The target was the ribosomal silencing factor RsfS from Actinomycetota, and the binder was a helical miniprotein of 68 residues. Every structure here was modelled, and every verdict on binding is a prediction drawn from the modelled interface, not a measurement.

Target: MNARGARALDAREHALLAAEAASDKKAVDLIAMNVADQLVVTDYFVIATGTSDRHVATIAEAVERRMRDAGVHCIGREGEREARWILLDFGDVVMHVFQPAEREFYRLDKLWNDAERLALPEEIASPETAGAGAGAPDGE

Starting design: GEKEQQRLAKQLEEILQELVDNSDDMTIDEFYEELKKKVKAFRAKNPLAIIKIIIAVAEAIEKFKAKQ

In silico complex, binder last:
Amino acid sequence: MNARGARALDAREHALLAAEAASDKKAVDLIAMNVADQLVVTDYFVIATGTSDRHVATIAEAVERRMRDAGVHCIGREGEREARWILLDFGDVVMHVFQPAEREFYRLDKLWNDAERLALPEEIASPETAGAGAGAPDGE
Amino acid sequence: GEKEQQRLAKQLEEILQELVDNSDDMTIDEFYEELKKKVKAFRAKNPLAIIKIIIAVAEAIEKFKAKQ
Repeated sequence: MNARGARALDAREHALLAAEAASDKKAVDLIAMNVADQLVVTDYFVIATGTSDRHVATIAEAVERRMRDAGVHCIGREGEREARWILLDFGDVVMHVFQPAEREFYRLDKLWNDAERLALPEEIASPETAGAGAGAPDGE
Repeated sequence: GEKEQQRLAKQLEEILQELVDNSDDMTIDEFYEELKKKVKAFRAKNPLAIIKIIIAVAEAIEKFKAKQ
């Protein structure tokens, strides 16, 4: 995707793409954070909640597929057997899909509360209410 | 295996605990820089799963912030 005027997606754009894919599968409490100042292992966390092991797995599969379609390959996977916390490593982005209890226990978003949060469009951040917001811009 | 991963995770946790113990005079930014250095050095010699690295790092950050 870098021929002439087209350019490769940067890490922020990869994080937004992962968030969009998770939102399409109705992920709950979706956030994205720039963690590059705190971690050497990646630039962004994208964190989502699924309501069951099947929902967590569905979100993770959709994220991996969407990223692969954009040319971003998953280089590591953890937690798929139990689907309580699935981690997908895309290099510049790490996707976390938790069940609610594990989200609360590990509290990654609260522990990294000084990391810059990416502004997600409302239709991505709150997919269950996106229809009610009908085309609202992402200024939230 | 999993037993080796747990052993490596404990080693990293001990390294990061030592960093936290010696962090009284550090700003958060200095702490983050040292944290990244320790994790990078550990990863260079030890193939630890990224999920275990994240857990160990999160615990170290929590402890540092609790001291502030």

The binder met the target with its second and third helices. On helix 2, Y32, K36, V39, K40 and R43 lay along the target's A36–V41 loop. On helix 3, I50, I51, I54 and I55 covered a largely hydrophobic surface including target F45, W85, L87 and Y106, while V57, A58 and I61 gathered around target W112. Farther along, E62 touched target L111, and K65 formed a salt bridge with target D114. This design was the first baseline, the running best against which a round was judged.

Round 1 tried K36->H + I61->W. K36 had lain along target D37–V40 and hydrogen-bonded to the backbone of target A36, while I61 had rested on target W112. The pair was predicted to disfavor binding strongly. No reliable pose emerged, so the contacts could not explain why.

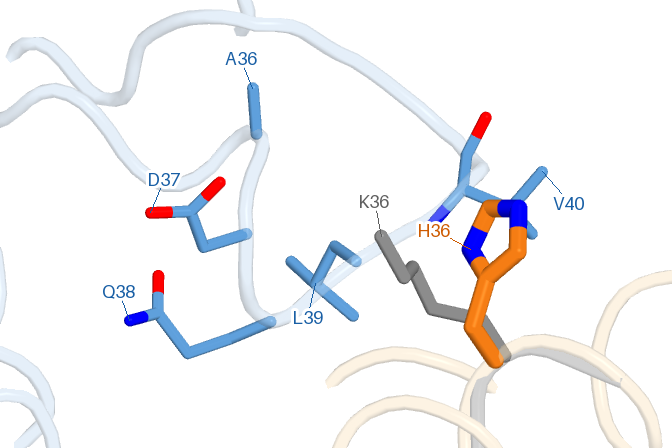
K36->H near target A36–V40, laid onto the baseline pose, with the old side chain gray, the new one orange and target residues blue. Throughout, dashed lines are the polar contacts of just the one model drawn; the text goes by what most predictions agree on, which may be fewer bonds.

Round 2 introduced Y32->M + E62->R. Y32 had touched target Q38 and hydrogen-bonded to target D114, and E62 had contacted target L111. Predicted binding was much weaker than the baseline's. R62 gained a hydrogen bond to the backbone of target Y106, but M32 kept only target Q38. Losing the tyrosine's link to the target's D114 may have contributed.

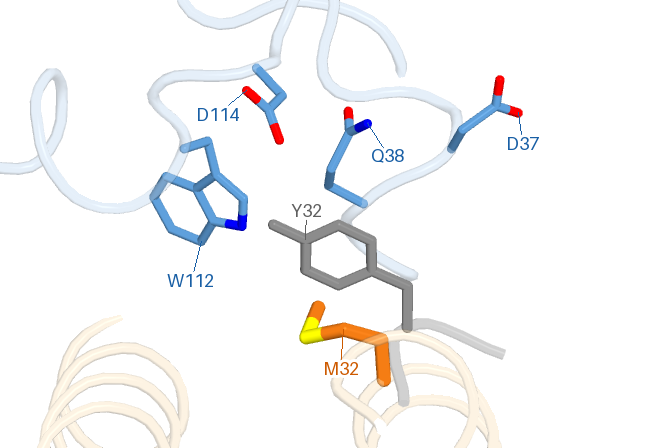
Y32->M with target D37, Q38, W112 and D114.

Round 3 combined V39->P + K40->R + I54->V. The binder's V39 and K40 had both leaned on target V40, and I54 on target F45 and L108. The computed consequence was greatly weakened binding. The model gave no dependable pose, though proline within helix 2 was a plausible culprit because it interrupts backbone hydrogen bonding.

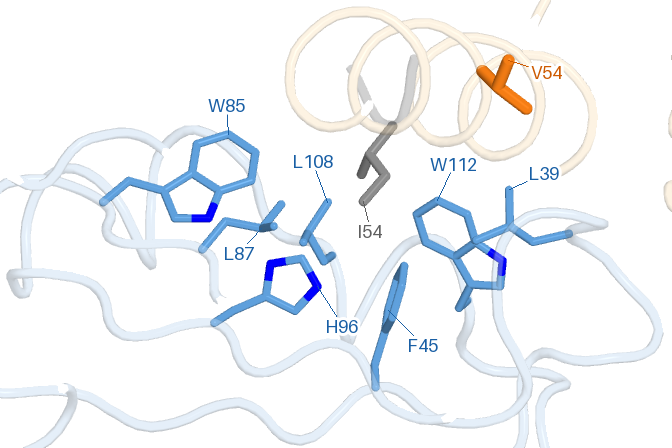
I54->V, laid onto the baseline pose, near target F45, L108 and W112.

Round 4 tested A49->S + I55->L. A49, in the loop before helix 3, had only grazed target E78, and I55 had sat against target W85 and Y106. Set against the baseline, the variant's predicted binding was superior, and both mutations were carried forward. L55 kept the same aromatic partners, while S49 hydrogen-bonded to target E78, as did the backbone at binder positions 50 and 51. The acid probably helped anchor the start of the helix, where backbone NH groups lack partners.

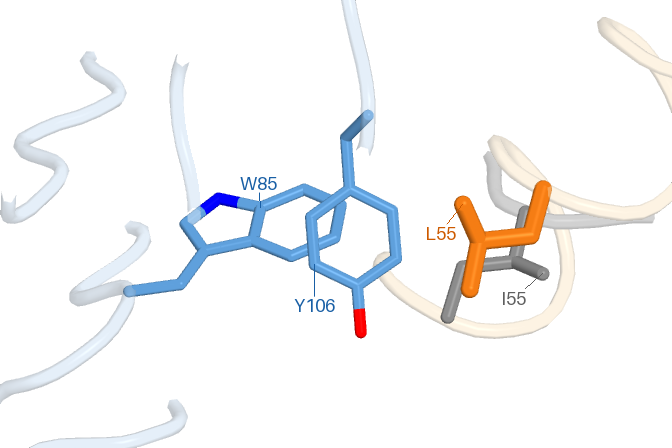
I55->L beside target W85 and Y106.

Round 5 made I50->L + A58->G. I50 had contacted target L87 and D89 besides its backbone bond to target E78, and A58 had touched target L111 and W112. Owing to the pair, the complex was predicted to strengthen, and it became the baseline. L50 added target V41, G58 only brushed its neighbors, and I61 now reached target Q38. Leucine may have fitted better, or glycine may have let the helix settle closer.

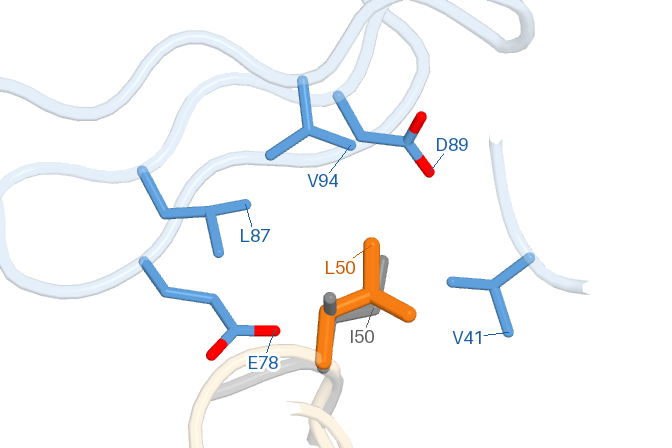
I50->L among target V41, E78, L87, D89 and V94.

Round 6 brought D29->A + R43->M + E62->Q. D29 had made no lasting target contact, R43 had rested on target V41, and E62 had touched target L111 and formed a salt bridge with target R107. The baseline was predicted to be outperformed, so all three mutations were kept. A29 stayed clear of the target, and M43 offered target V41 a nonpolar partner. Q62 traded the salt bridge for hydrogen bonds to target N113 and the backbone of target L111. An amide can donate to a backbone carbonyl where a carboxylate cannot, which may have helped.

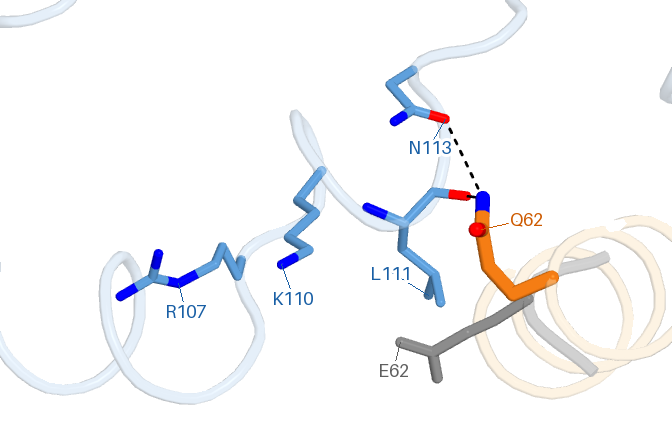
E62->Q with target R107, K110, L111 and N113.

Round 7 applied K36->R + I51->P + I54->M. K36 had bonded to the backbone of target A36, I51 had touched target E78, W85 and L87, and I54 had contacted target F45 and W112. In the model, the set heavily disfavored binding. R36 shifted its bond to the backbone of target D37, and M54 reached target L39 and V94. P51, having no backbone NH, lost its bond to target E78, as did L50, so the helix had probably lost its anchor.

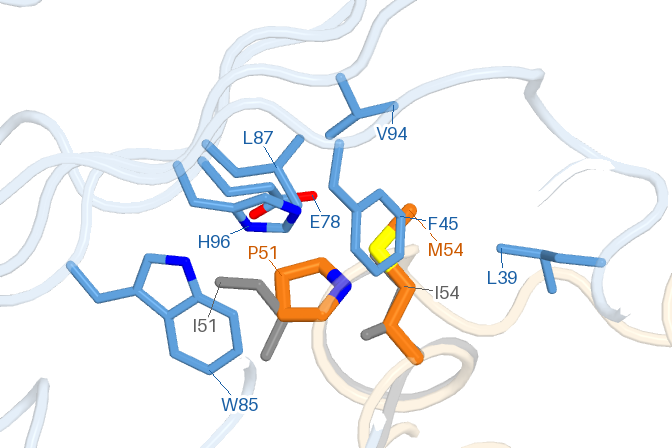
I54->M and I51->P near target F45, E78, W85 and L87.

Round 8 paired L55->T + G58->P. L55 had lain against target W85 and Y106, and G58 had skimmed target L111 and W112. The variant was expected to bind far more weakly than the baseline. With no trustworthy pose, one could only suspect that proline distorted helix 3 or that threonine covered the aromatic rings poorly.

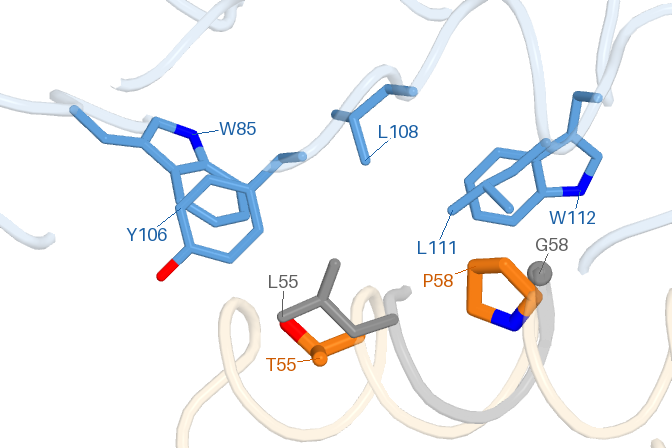
L55->T and G58->P near target W85, Y106, L111 and W112.

Round 9 tried Y32->R + V39->Y + L50->F. Y32 had touched target D37, Q38 and D114, V39 had met target V40, and L50 had contacted target V41, L87 and D89. The result was a large drop in predicted binding. R32 formed a salt bridge with target D114, Y39 bonded to the backbone of target V40, and F50 added target V94. However, K36 lost its backbone partner and some packing, suggesting that the bulkier set disturbed the fit against the target loop.

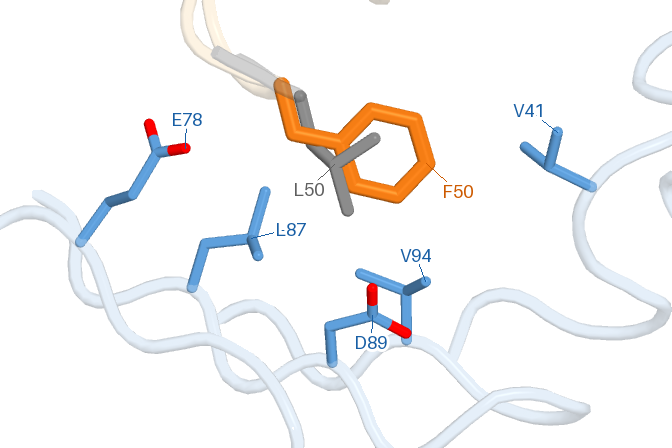
L50->F with target V41, E78, L87, D89 and V94.

Round 10 tested Y32->H + K36->L, replacing the residues that hydrogen-bonded to target D114 and the backbone of target A36. Predicted binding proved far inferior to the baseline's. H32 touched only target Q38, and L36 kept target Q38–V40, but both hydrogen bonds vanished. Histidine was probably too short, and leucine had no side-chain donor.

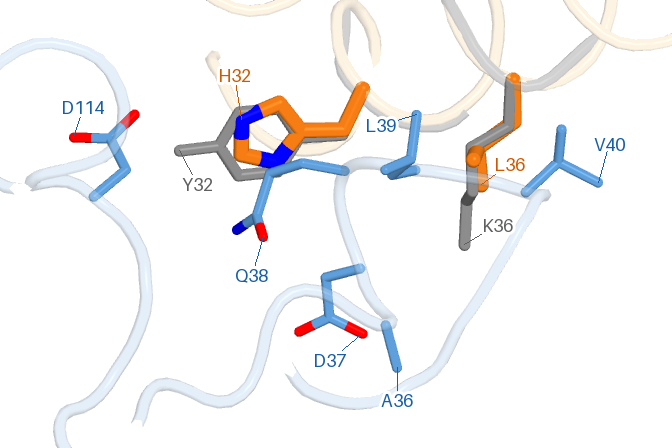
K36->L and Y32->H with target A36–V40 and D114.

Round 11 introduced L50->N + I54->M + E59->V. L50 had sat among target V41, L87 and D89, I54 against target F45 and W112, and E59 against target L111. The complex was predicted to weaken sharply. N50 hydrogen-bonded to target D89 but left target V41, M54 spread to target L39, L87 and V94, and V59 scarcely met target L111. The new polar bond may not have repaid the hydrophobic cover lost at position 50.

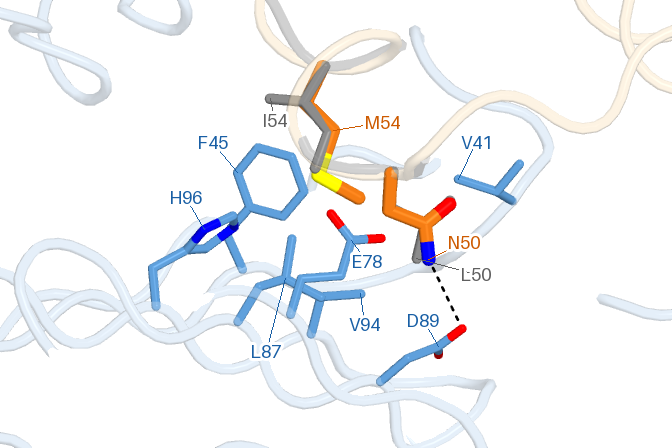
I54->M and L50->N near target V41, F45, L87, D89 and V94.

Round 12 made E14->D + E18->D + V57->A. The glutamates, on helix 1, had no steady contact with the target, while V57 had touched target L39 and W112. The variant was predicted to roughly match the baseline, which was retained. The aspartates also stayed off the interface, and A57 kept only target W112, suggesting that its contact with target L39 was dispensable.

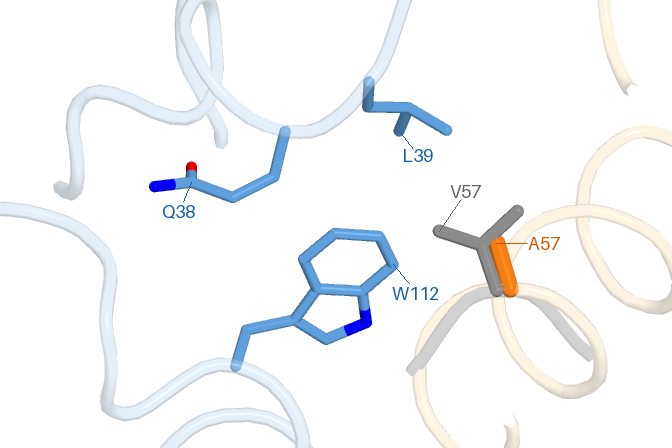
V57->A with target Q38, L39 and W112.

Round 13 combined L50->F + Q62->E. L50 had contacted target V41, L87 and D89, and Q62 had hydrogen-bonded to target L111 and N113. Applied to the baseline, the pair strongly disfavored predicted binding. F50 again added target V94, but E62 lost both hydrogen bonds. This fitted a preference for the amide, although phenylalanine, present in round 9 as well, could have shared the blame.

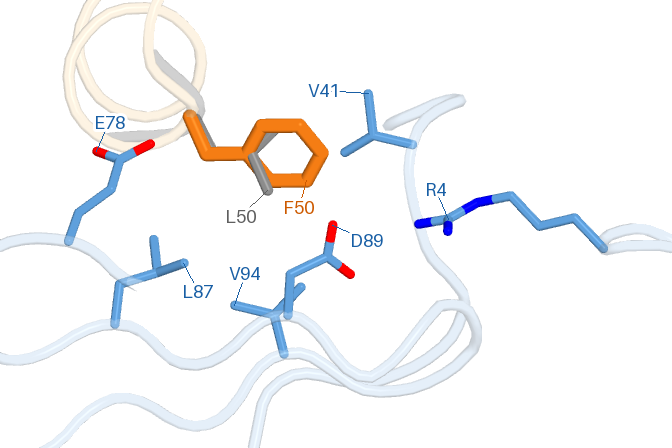
L50->F near target R4, V41, L87, D89 and V94.

Round 14 brought K36->Y + K40->V. K36 had run along target A36–V40, and K40 had leaned on target V40. Modelled binding was much weaker than in the baseline. Both new side chains touched only target V40. A rigid ring apparently could not follow the loop and reach its backbone as lysine had.

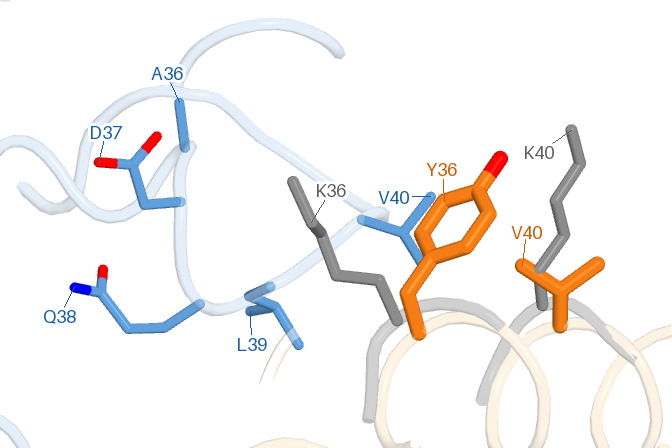
K36->Y and K40->V beside target A36–V40.

Round 15 tried V57->Y + E59->M. V57 had contacted target L39 and W112, and E59 target L111. The predicted consequence was weakened binding. Y57 added packing and a hydrogen bond to the backbone of target V40, but M59 left the interface, I61 lost target Q38, and Q62 lost its bond to target L111. Since alanine had been tolerated at 57, the large ring may have nudged the helix out of place.

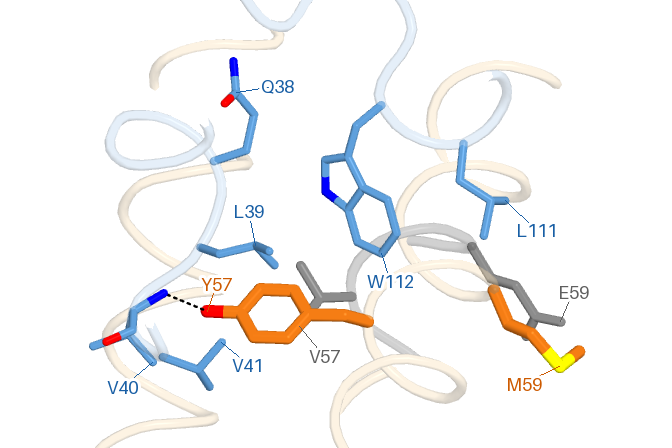
V57->Y and E59->M near target L39, V40, L111 and W112.

Round 16 tested Y32->L + K40->L + I51->M. Y32 had bonded to target D114, K40 had touched target V40, and I51 had lain on target E78, W85 and L87. Compared with the baseline, computed binding was inferior. L40 kept its partner, and M51 extended to target F98, Y106 and L108. Yet L32 retained only target Q38, K36 lost some packing, and L55 left target W85. These losses probably outweighed methionine's reach.

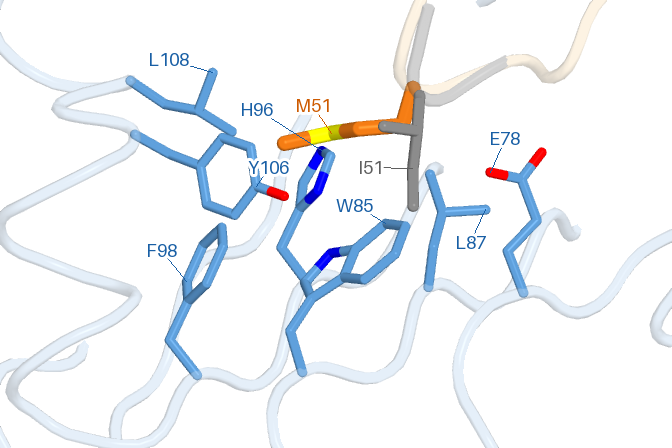
I51->M among target W85, L87, F98, Y106 and L108.

Round 17 applied I61->Y + Q62->Y. I61 had touched target Q38 and W112, and Q62 had bonded to target L111 and N113. With these mutations, the complex was predicted to weaken. Y61 kept the same partners, but Y62 merely rested on target L111, and K65 lost its packing against target D114. The missing amide bonds were again a likely cost.

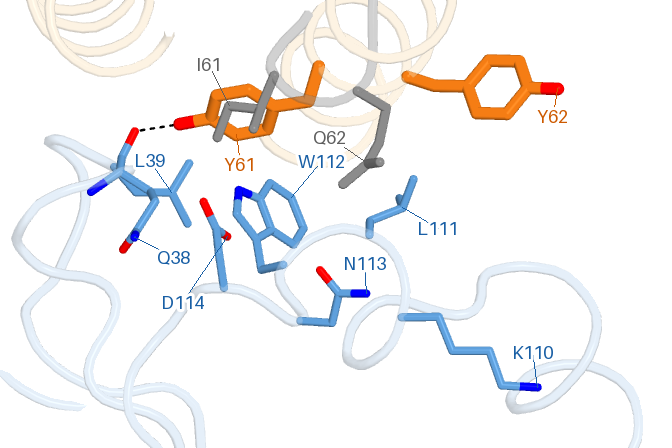
I61->Y and Q62->Y near target Q38, L111, W112, N113 and D114.

The best design was therefore the one from round 6, carrying D29->A + R43->M + A49->S + I50->L + I55->L + A58->G + E62->Q. It had a confidently modelled interface and was predicted to bind far better than the starting design.

Final design: GEKEQQRLAKQLEEILQELVDNSDDMTIAEFYEELKKKVKAFMAKNPLSLIKIILAVGEAIQKFKAKQ

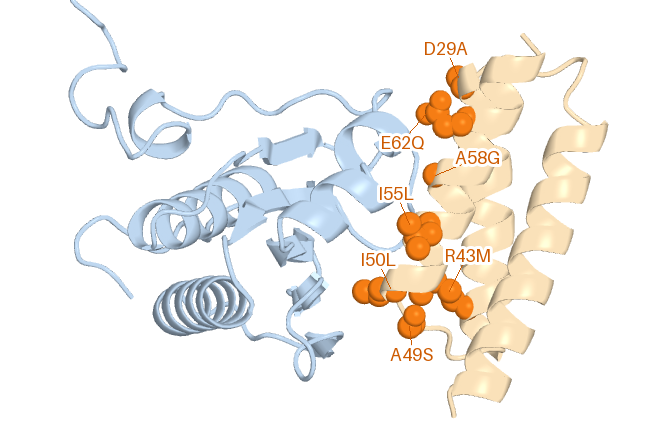
The final complex, with the target pale blue, the binder pale orange and side chains that differ from the start as orange spheres.

Because mutations always came in groups, the lessons for single positions remained inferences. The predictions favored an aliphatic core, with binder L50, I51, I54 and L55 covering target V41, F45, W85, L87 and Y106, and M43 also meeting target V41. Around target W112, they favored small residues at binder positions 57 and 58, with isoleucine at 61.

They also favored well-placed hydrogen-bond donors around that core: binder Y32 for target D114, K36 for the backbone of target A36, the start of helix 3 for target E78, and Q62 for target L111 and N113, with K65 supplying a salt bridge to target D114. They disfavored variants that replaced Y32 or K36, gave up the Q62 amide, put proline in the binding helices, or placed aromatic rings at 39, 50, 57 or 61. New contacts were generally not enough when established ones were lost.